# Side-chain changes in a minibinder against a DUF58 protein

Target, a DUF58 domain-containing protein from Planctomycetota: MFTNQMSIDSKSPFLELNALAALEHMRFSTRQRIEGAFSGRHQSRQKGGSGEFTDYREYSDGEDLRRLDWKVMARTGKAYVRLFQDEKNLLCTLALDASTSMNFGAQSSSDLRGSKIEYAQYLATALSHVICGGQDQVGLAILADRLQEYLLPGSTPGHVAHVQQLISEIQPVPETRMSGAMQQLFEQSKSRGVLMLMSDFLVEDLDELFAAVRLFRHRQSEVIILHLIHPDEERLPAGTAYRFEGLENEGSVDCSPAEIQTIYQERFQAHTDSVRTSALTNGCDYLRISTAISYLQTLGEFLVERAG

Starting 64-residue minibinder: MKKLSKEEQEEVLKELSEFFKNLSNEELKEFIKLGSKYASKNSTEKDKKDFLEFFKKHFKPFNK

The two are predicted to dock like this:
């Protein structure tokens, strides 16, 4: 007993006290059929549908009258209850990219919310709170050169605290093999569920990464691509005109910063577009996330869109 | 310093466009990483040199 209380309720620095009231009004929902801890009884809502599953069974005495389907009763003359998909616990895995590109913004001169990884830490911590507050199960995968950490989905307060502790302890990893890390996650995760992949997708081979994502899609898991972008990545570094000197000192040209910026922005946008296209082509949801936007605003808008 | 002709300036801009268009995802990642250090409040002379060397190394894609 005495030792069982140690560190169970450790507070993560990424779980902000001023955010707790907002988080308690948020609910995560799935758009696909998901089996949870109570598998075989109910199914998740279909993508784009309401929060209700349209299967019916006859009402029995002692059941909650608020579950009675009055439209069906008016039509048939019999009391029926609608079986809700929400009685099934969702298995939600938060997969965070811990590669060094995610550390962009840690020492930025801009007045933004730090690095992409810090933003992901705030967002994932908030998501873990919302998911477990809705009586779903949350897991964690930390990806870089390999599957660095993996916690199976769970819902006890001690488990959630452990998820949040591991999130808070993330350190950038120099080597990246995201496709291999995702394959390892697939092999270790045995059940279909919801996978939320938080990354900047600055990977050597995007096709290999989405091949690994397809393994989850073939397992009937919902995959949500959370594409983190720092605004300073979308622009060439602070500076002035670029001066290019010819080899052998033939001369130099001063290129307009606007022209060079446009060229770079088009290249960066092409990468962003390829990630979005790969996600949608593979049946994933895709959300572009700017670190310039409050993570609470991002979370709220994301959750509202999924509910609608 | 010698000014380039309008025609020569257009050729340099074309080369810059090809440079950025031809960056692989790994090269784009490295460019962003080095650029971040270059623009950092704590940027060192080495950080500035590394960024410029990467840019200079890759500016002529014909020679890679």
């Amino acid at each position: 007993m005495f030792t069982n209380q140690m560190s169970i309720d450790s507070k993560s620095p990424f779980l902000e006290l001023n955010a707790l009231a907002a988080l308690e009004h948020m609910r995560f929902s799935t758009r696909q059929r998901i089996e949870g801890a109570f598998s075989g009884r109910h199914q998740s809502r279909q993508k784009g549908g309401s929060g209700e599953f349209t299967d019916y069974r006859e009402y029995s005495d002692g059941e909650d009258l608020r579950r009675l389907d009055w439209k069906v009763m008016a039509r048939t003359g019999k009391a029926y209850v609608r079986l809700f998909q929400d009685e099934k616990n969702l298995l939600c895995t938060l997969a965070l990219d811990a590669s060094t590109s995610m550390n962009f913004g840690a020492q930025s001169s801009s007045d933004l919310r730090g690095s992409k990884i810090e933003y992901a830490q705030y967002l994932a911590t908030a998501l873990s709170h919302v998911i477990c507050g809705g009586q779903d199960q949350v897991g964690l995968a930390i990806l870089a050169d390999r599957l660095q950490e993996y916690l199976l989905p769970g819902s006890t307060p001690g488990h959630v605290a452990h998820v949040q502790q591991l999130i808070s302890e993330i350190q950038p990893v120099p080597e990246t093999r995201m496709s291999g890390a995702m394959q390892q996650l697939f092999e270790q995760s045995k059940s279909r569920g919801v996978l939320m992949l938080m990354s900047d997708f600055l990977v050597e081979d995007l096709d290999e990464l989405f091949a690994a994502v397809r393994l989850f899609r073939h397992r009937q898991s919902e995959v949500i691509i959370l594409h983190l972008i720092h605004p300073d990545e979308e622009r060439l570094p602070a500076g002035t005109a670029y001066r290019f000197e010819g080899l052998e000192n033939e001369g130099s040209v001063d290129c307009s910063p606007a022209e060079i910026q446009t060229i770079y922005q088009e290249r960066f946008q092409a990468h962003t577009d390829s990630v979005r296209t790969s996600a949608l082509t593979n049946g994933c949801d895709y959300l572009r996330i700017s670190t310039a936007i409050s993570y609470l605003q991002t979370l709220g808008e994301f959750l509202v869109e999924r509910a609608g | 310093m010698k000014k380039l002709s309008k025609e020569e300036q257009e050729e340099v801009l074309k080369e810059l466009s090809e440079f950025f268009k031809n960056l692989s995802n790994e090269e784009l990642k490295e460019f962003i990483k080095l650029g971040s250090k270059y623009a950092s409040k704590n940027s060192t002379e080495k950080d500035k040199k590394d960024f410029l060397e990467f840019f200079k190394k890759h500016f002529k894609p014909f020679n890679k």

In the starting complex, the binder's first helix lay against target residues Phe244, Ile263, Tyr264 and Arg267, while its second reached Phe104, Leu202 and Pro237. Its third helix also met Phe244. Below, residues numbered up to 64 are the binder's unless stated otherwise, and higher numbers are the target's.

All structures and binding changes came from prediction rather than measurement. Each design was compared with the baseline, the best sequence up to that point.

## Gln9→Ser, Ser24→Glu, Gly35→Ala and Phe59→Trp

Gln9 had no stable contact, Ser24 grazed Arg267, Gly35 grazed Pro237, and Phe59 rested on Phe244. The combination was computed to be unfavorable and was dropped. Ser9 and Glu24 behaved like their predecessors, Ala35 settled against Pro237, and Trp59 lost touch with the target. No single change could be blamed.

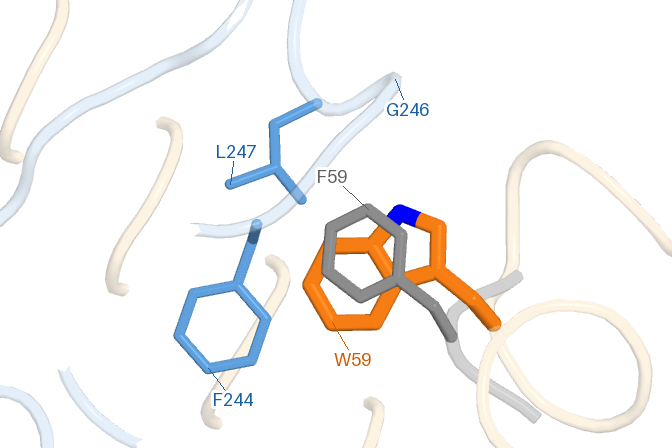
Phe59→Trp near Phe244 and Leu247, with the old side chain gray, the new one orange and target residues blue. Here and below, any dashes link polar atoms that lie close in one sampled model; only those that persist from model to model count as bonds in the text.

## Leu4→Phe and Ser40→Arg

Both sat in loops, Leu4 against Val253 and Ser40 just reaching Gln107. The pair was computed to be neutral, leaving the baseline in place. Phe4 covered Ser252 as well as Val253, and Arg40 still only brushed Gln107. Extra bulk at these edges apparently added little.

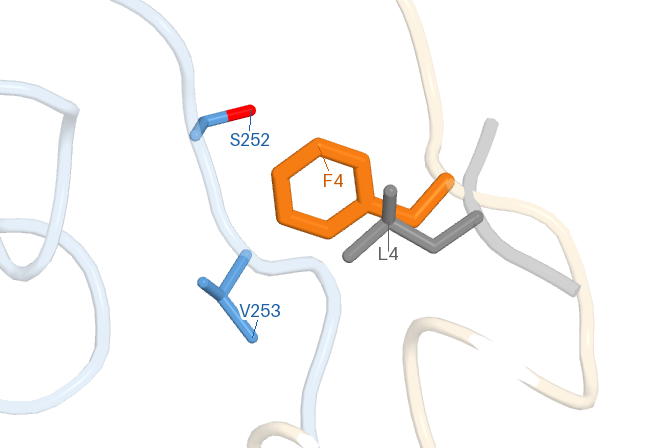
Leu4→Phe beside Ser252 and Val253.

## Phe20→Trp and Glu26→Asn

Phe20, in the first helix, lay against Leu236, Ile263, Tyr264 and Arg267, with a backbone hydrogen bond to the arginine. Glu26, in the second, skimmed Glu204. These changes were computed to be unfavorable and were discarded. Trp20 kept the same partners and Asn26 leaned on Glu204, so the contacts offered no explanation.

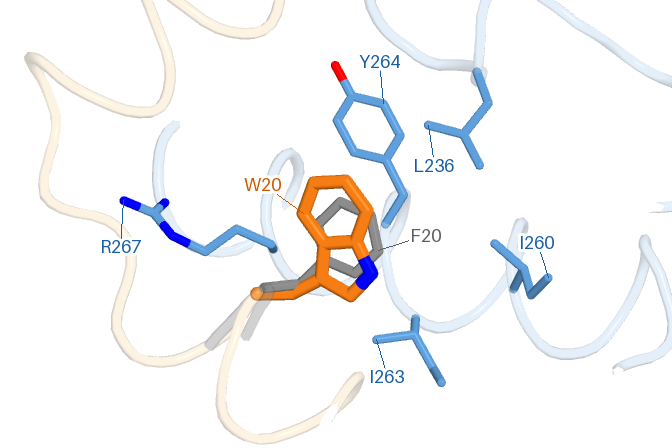
Phe20→Trp among Leu236, Ile263, Tyr264 and Arg267.

## Leu4→Phe, Leu23→Gln, Ile32→Leu and Lys60→Leu

Leu4 touched Val253, and the backbone of loop residue Leu23 hydrogen-bonded to Arg267. Ile32, in the second helix, contacted Phe104, Leu202 and Phe268, while Lys60 had no regular partner. Computed to be strongly unfavorable, this design was set aside. The binder could not be placed reliably. Phe4 had been tolerated before, so a polar residue at 23 or altered branching at 32 seemed likelier causes.

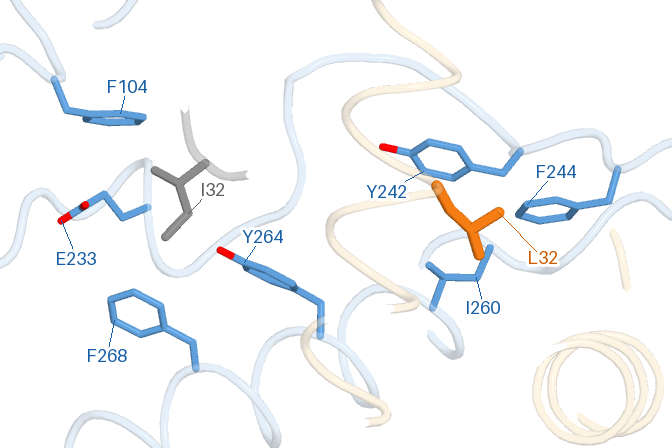
Ile32→Leu overlaid on the baseline pose, near Phe104, Tyr264 and Phe268.

## Ser40→Arg

Ser40 made only glancing contact with Gln107. On its own, this change was computed to be neutral and was not kept. Arg40 formed a hydrogen bond to Gln107, while Phe59 left Phe244. A bond at the rim may do little more than replace one to water.

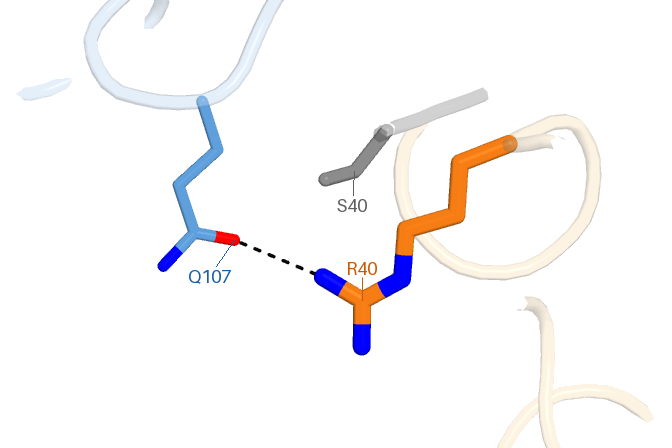
Ser40→Arg beside Gln107.

## Lys60→Met

Lys60, in the C-terminal loop, had no lasting contact. The computed effect was negligible, and the baseline stood. Met60 found no partner either, so its hydrophobic side chain presumably had nothing to bury against.

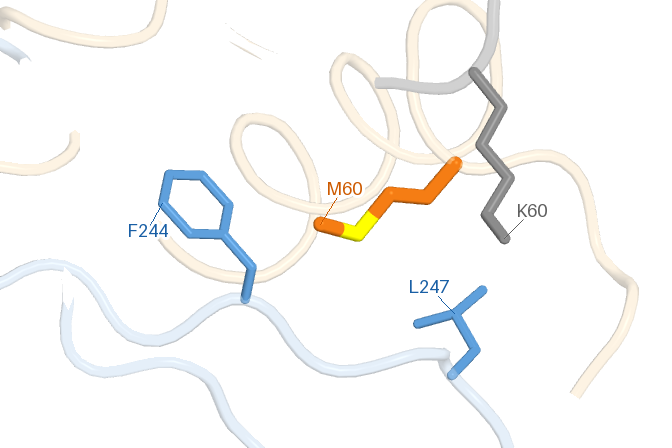
Lys60→Met with Phe244 and Leu247.

## Ser17→Met and Leu23→Gln

Ser17 faced Ile263 from the first helix, and Leu23 bonded to Arg267 through its backbone. The pair was computed to be strongly unfavorable and was abandoned. No dependable binding pose emerged. Both designs containing Gln23 had now fared this way, suggesting that leucine helped organize the loop, although Met17 might also have crowded Ile263.

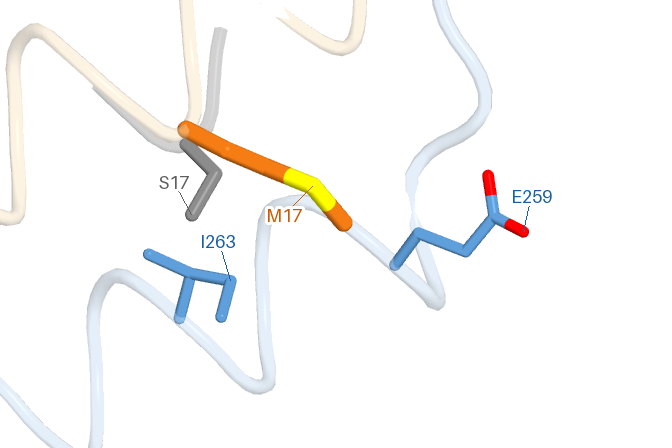
Ser17→Met near Glu259 and Ile263.

## Phe20→Tyr

Phe20 sat among Leu236, Ile263, Tyr264 and Arg267. Adding a hydroxyl was computed to make little difference, so phenylalanine stayed. Tyr20 contacted Leu236, Ile260 and Tyr264 but lost the backbone bond to Arg267, while Leu28 gained Tyr264 and Phe268. The gains and losses may have balanced.

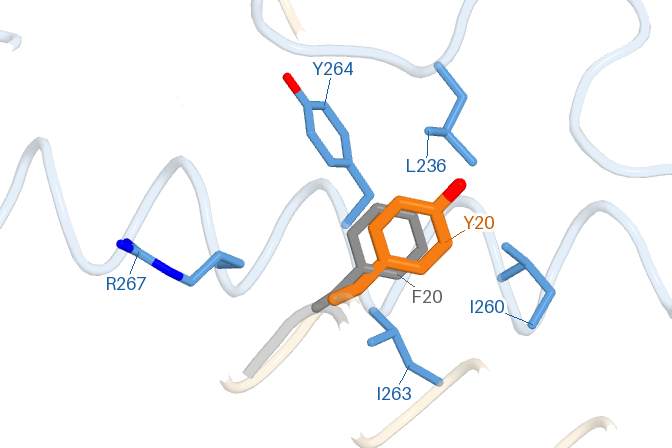
Phe20→Tyr among Leu236, Ile260, Tyr264 and Arg267.

## Gly35→Ser

Gly35, in the second helix, lightly touched Pro237. This change was computed to be favorable and entered the baseline. Ser35 itself still only grazed Pro237, but Tyr38 gained contact with Thr240 and Phe59 left Phe244. The benefit was probably indirect, perhaps because replacing flexible glycine steadied or repositioned the helix.

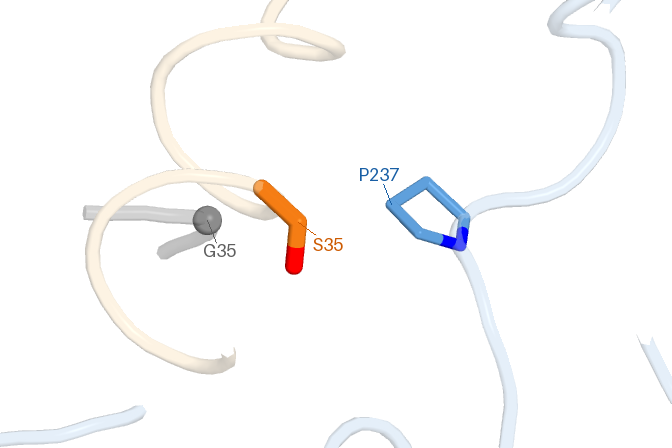
Gly35→Ser beside Pro237.

## Lys2→Arg and Phe55→Glu

Lys2 brushed Ser252 from the N-terminal loop, and Phe55 lay on Phe244 from the third helix. Together the changes were computed to be favorable, and both were carried forward. Arg2 had no stable partner, whereas Glu55 lay against Arg243. Among other shifts, Phe51 gained Thr240. Pairing an acid with the target's arginine was a plausible reason, though neither change was tested alone.

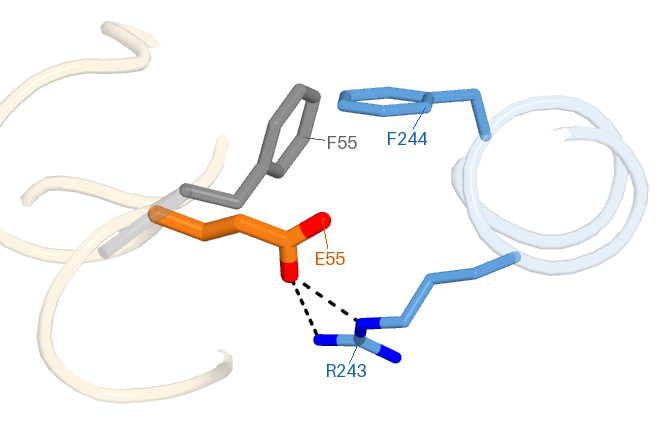
Phe55→Glu near Arg243 and Phe244.

## Ser36→Arg

Ser36, in the second helix, sat against Phe104. This single change was computed to be strongly unfavorable, and serine was retained. The variant had no trustworthy pose. A long, charged side chain probably could not fit where serine had approached the aromatic ring.

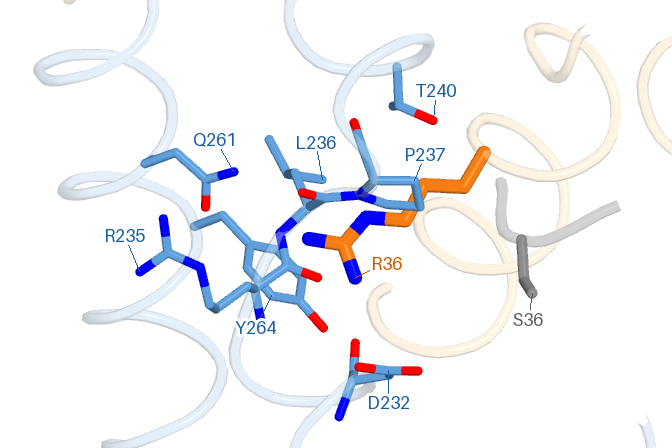
Ser36→Arg overlaid on the baseline pose, with Arg235, Leu236 and Pro237.

## Phe31→Ile

Phe31 reached from the second helix to Leu236 and Tyr264. Its replacement was computed to be neutral and was not adopted. Ile31 merely skimmed Leu236 and Tyr242. Elsewhere, Leu16, Leu23 and Ile32 gained contacts while Val12 and Leu13 lost some. Neighbors may have compensated for the smaller hydrophobic residue.

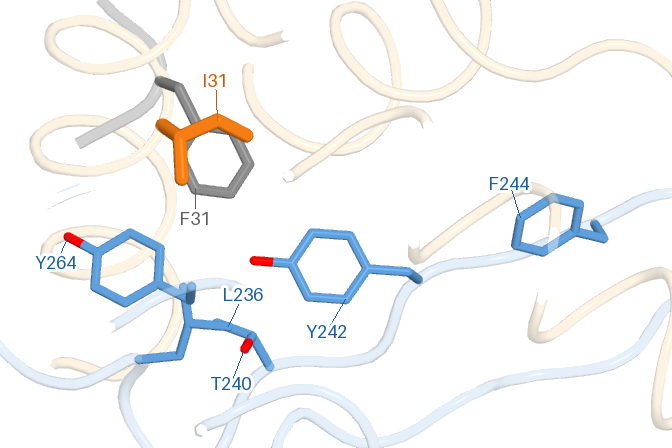
Phe31→Ile among Leu236, Tyr242 and Tyr264.

## Leu28→Ser and Ser35→Glu

In this baseline, Leu28 contacted Leu202 and His271, and Ser35 rested on Pro237. These second-helix changes were computed to be strongly unfavorable, and neither was kept. The binder's placement became uncertain. Removing leucine's hydrophobic bulk, pressing a charge against the proline, or both could have been responsible.

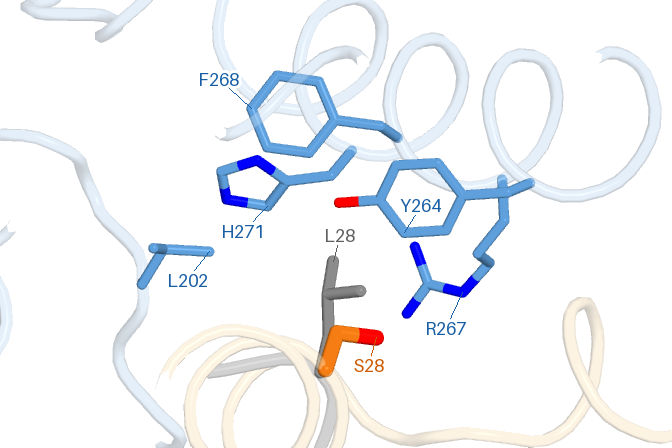
Leu28→Ser overlaid on the baseline pose, near Leu202, Phe268 and His271.

## Arg2→Trp, Lys21→Phe, Phe59→Asp and Phe62→Gly

Arg2 had no regular partner, and Lys21 grazed Arg267. In the C-terminal loop, Phe59 was back against Phe244 and Phe62 lay on Arg243. The set was computed to be strongly unfavorable and was discarded. The binder shifted position, with Trp2 brushing the target's Glu35 and Phe21 brushing Gln297. Asp59 and Gly62 held no contacts. Losing both rings may have loosened the tail or the binder's own fold.

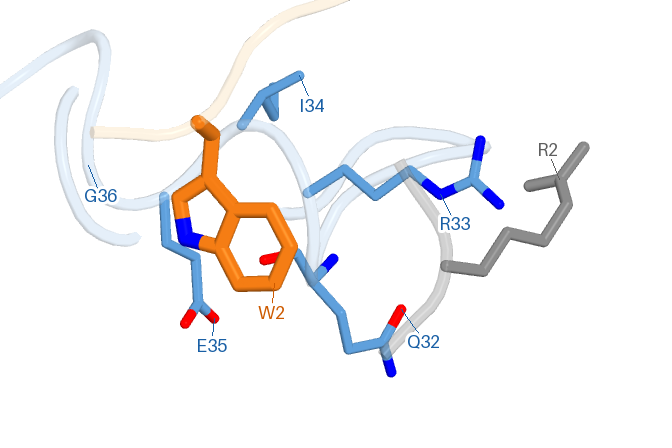
Arg2→Trp near the target's Arg33, Ile34 and Glu35, with the baseline binder overlaid on the variant's pose.

## Val12→Phe, Asn25→Thr, Glu26→Lys and Leu52→Ile

Val12, in the first helix, touched Cys255, and Asn25 now only skimmed Val203, Leu206, Arg267 and His271. Glu26 sat against the like-charged Glu204, and Leu52 against Arg243. The combination was computed to be favorable and became the baseline.

Phe12 spanned Phe244, Leu247 and Cys255, and Thr25 rested on Leu202 and Val203. Lys26 and Ile52 kept their predecessors' partners, while Phe20 lost Leu236. Fuller hydrophobic coverage and relief of charge repulsion were both plausible contributors, but their shares could not be separated.

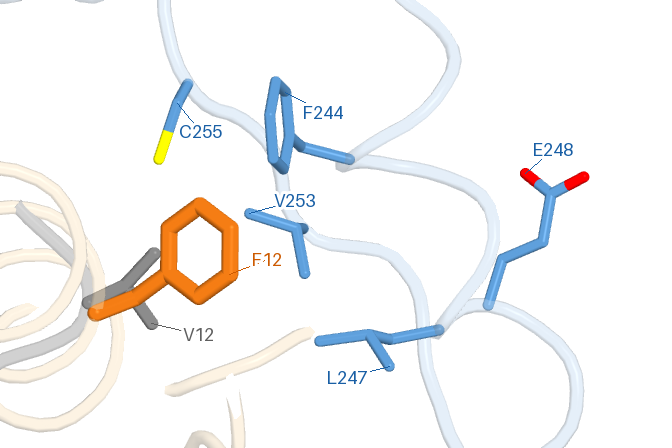
Val12→Phe among Phe244, Leu247 and Cys255.

## Phe20→His and Phe31→Gln

Phe20 contacted Ile263, Tyr264 and Arg267, and Phe31 contacted Leu236, Phe244 and Tyr264. This design was computed to be strongly unfavorable, so the baseline held. No reliable pose was found. Tyr20 and Ile31 had each been tolerated, which suggested that the trouble lay in making this largely hydrophobic center so much more polar.

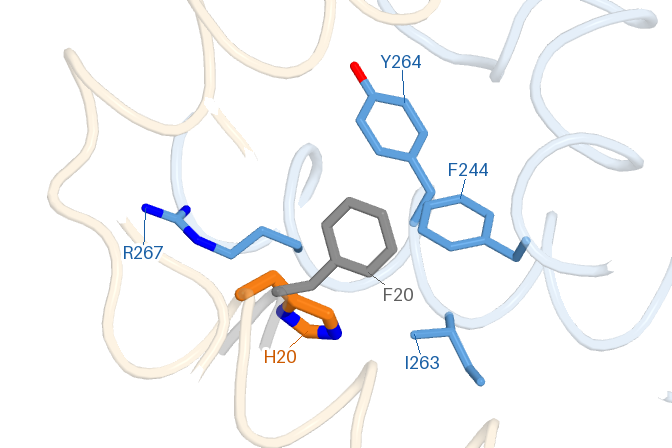
Phe20→His overlaid on the baseline pose, near Ile263, Tyr264 and Arg267.

## The resulting design

Best sequence overall: MRKLSKEEQEEFLKELSEFFKNLSTKELKEFIKLSSKYASKNSTEKDKKDFIEFEKKHFKPFNK

It carried Lys2→Arg, Val12→Phe, Asn25→Thr, Glu26→Lys, Gly35→Ser, Leu52→Ile and Phe55→Glu. Relative to the start, this set was computed to be strongly favorable. Its interface was predicted with confidence and included a salt bridge from Glu55 to Arg243.

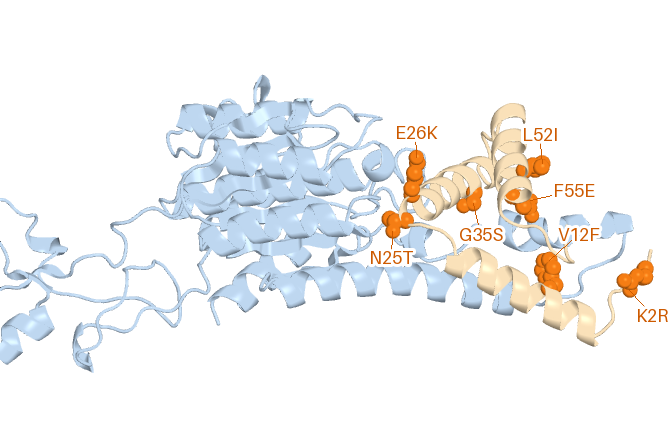
The final complex, with the target pale blue, the binder pale orange and side chains that differ from the start as orange spheres.

## What the predictions favor at this site

The predictions favored a hydrophobic center. Binder residues Phe12, Leu16, Phe20, Leu28, Phe31 and Ile32 covered the target surface formed by Phe104, Leu236, Phe244, Leu247, Ile263, Tyr264 and Phe268. Tyrosine could stand in at 20 and isoleucine at 31. The backbones of Phe20 and Leu23 held Arg267.

Small side chains suited positions 35 and 36, with serine preferred to glycine at 35. Around the center, the favored designs placed Glu55 by Arg243, Lys26 by Glu204 and Thr25 on Leu202 and Val203, though each arrived with other changes. Larger residues at 4 and 40, or methionine at 60, brought no predicted gain.

The clearest thing to avoid was arginine at 36. The predictions also cautioned against glutamine at 23, polar replacements at 28 or at both 20 and 31, glutamate at 35, and removing the rings at 59 and 62, although these appeared only in combinations.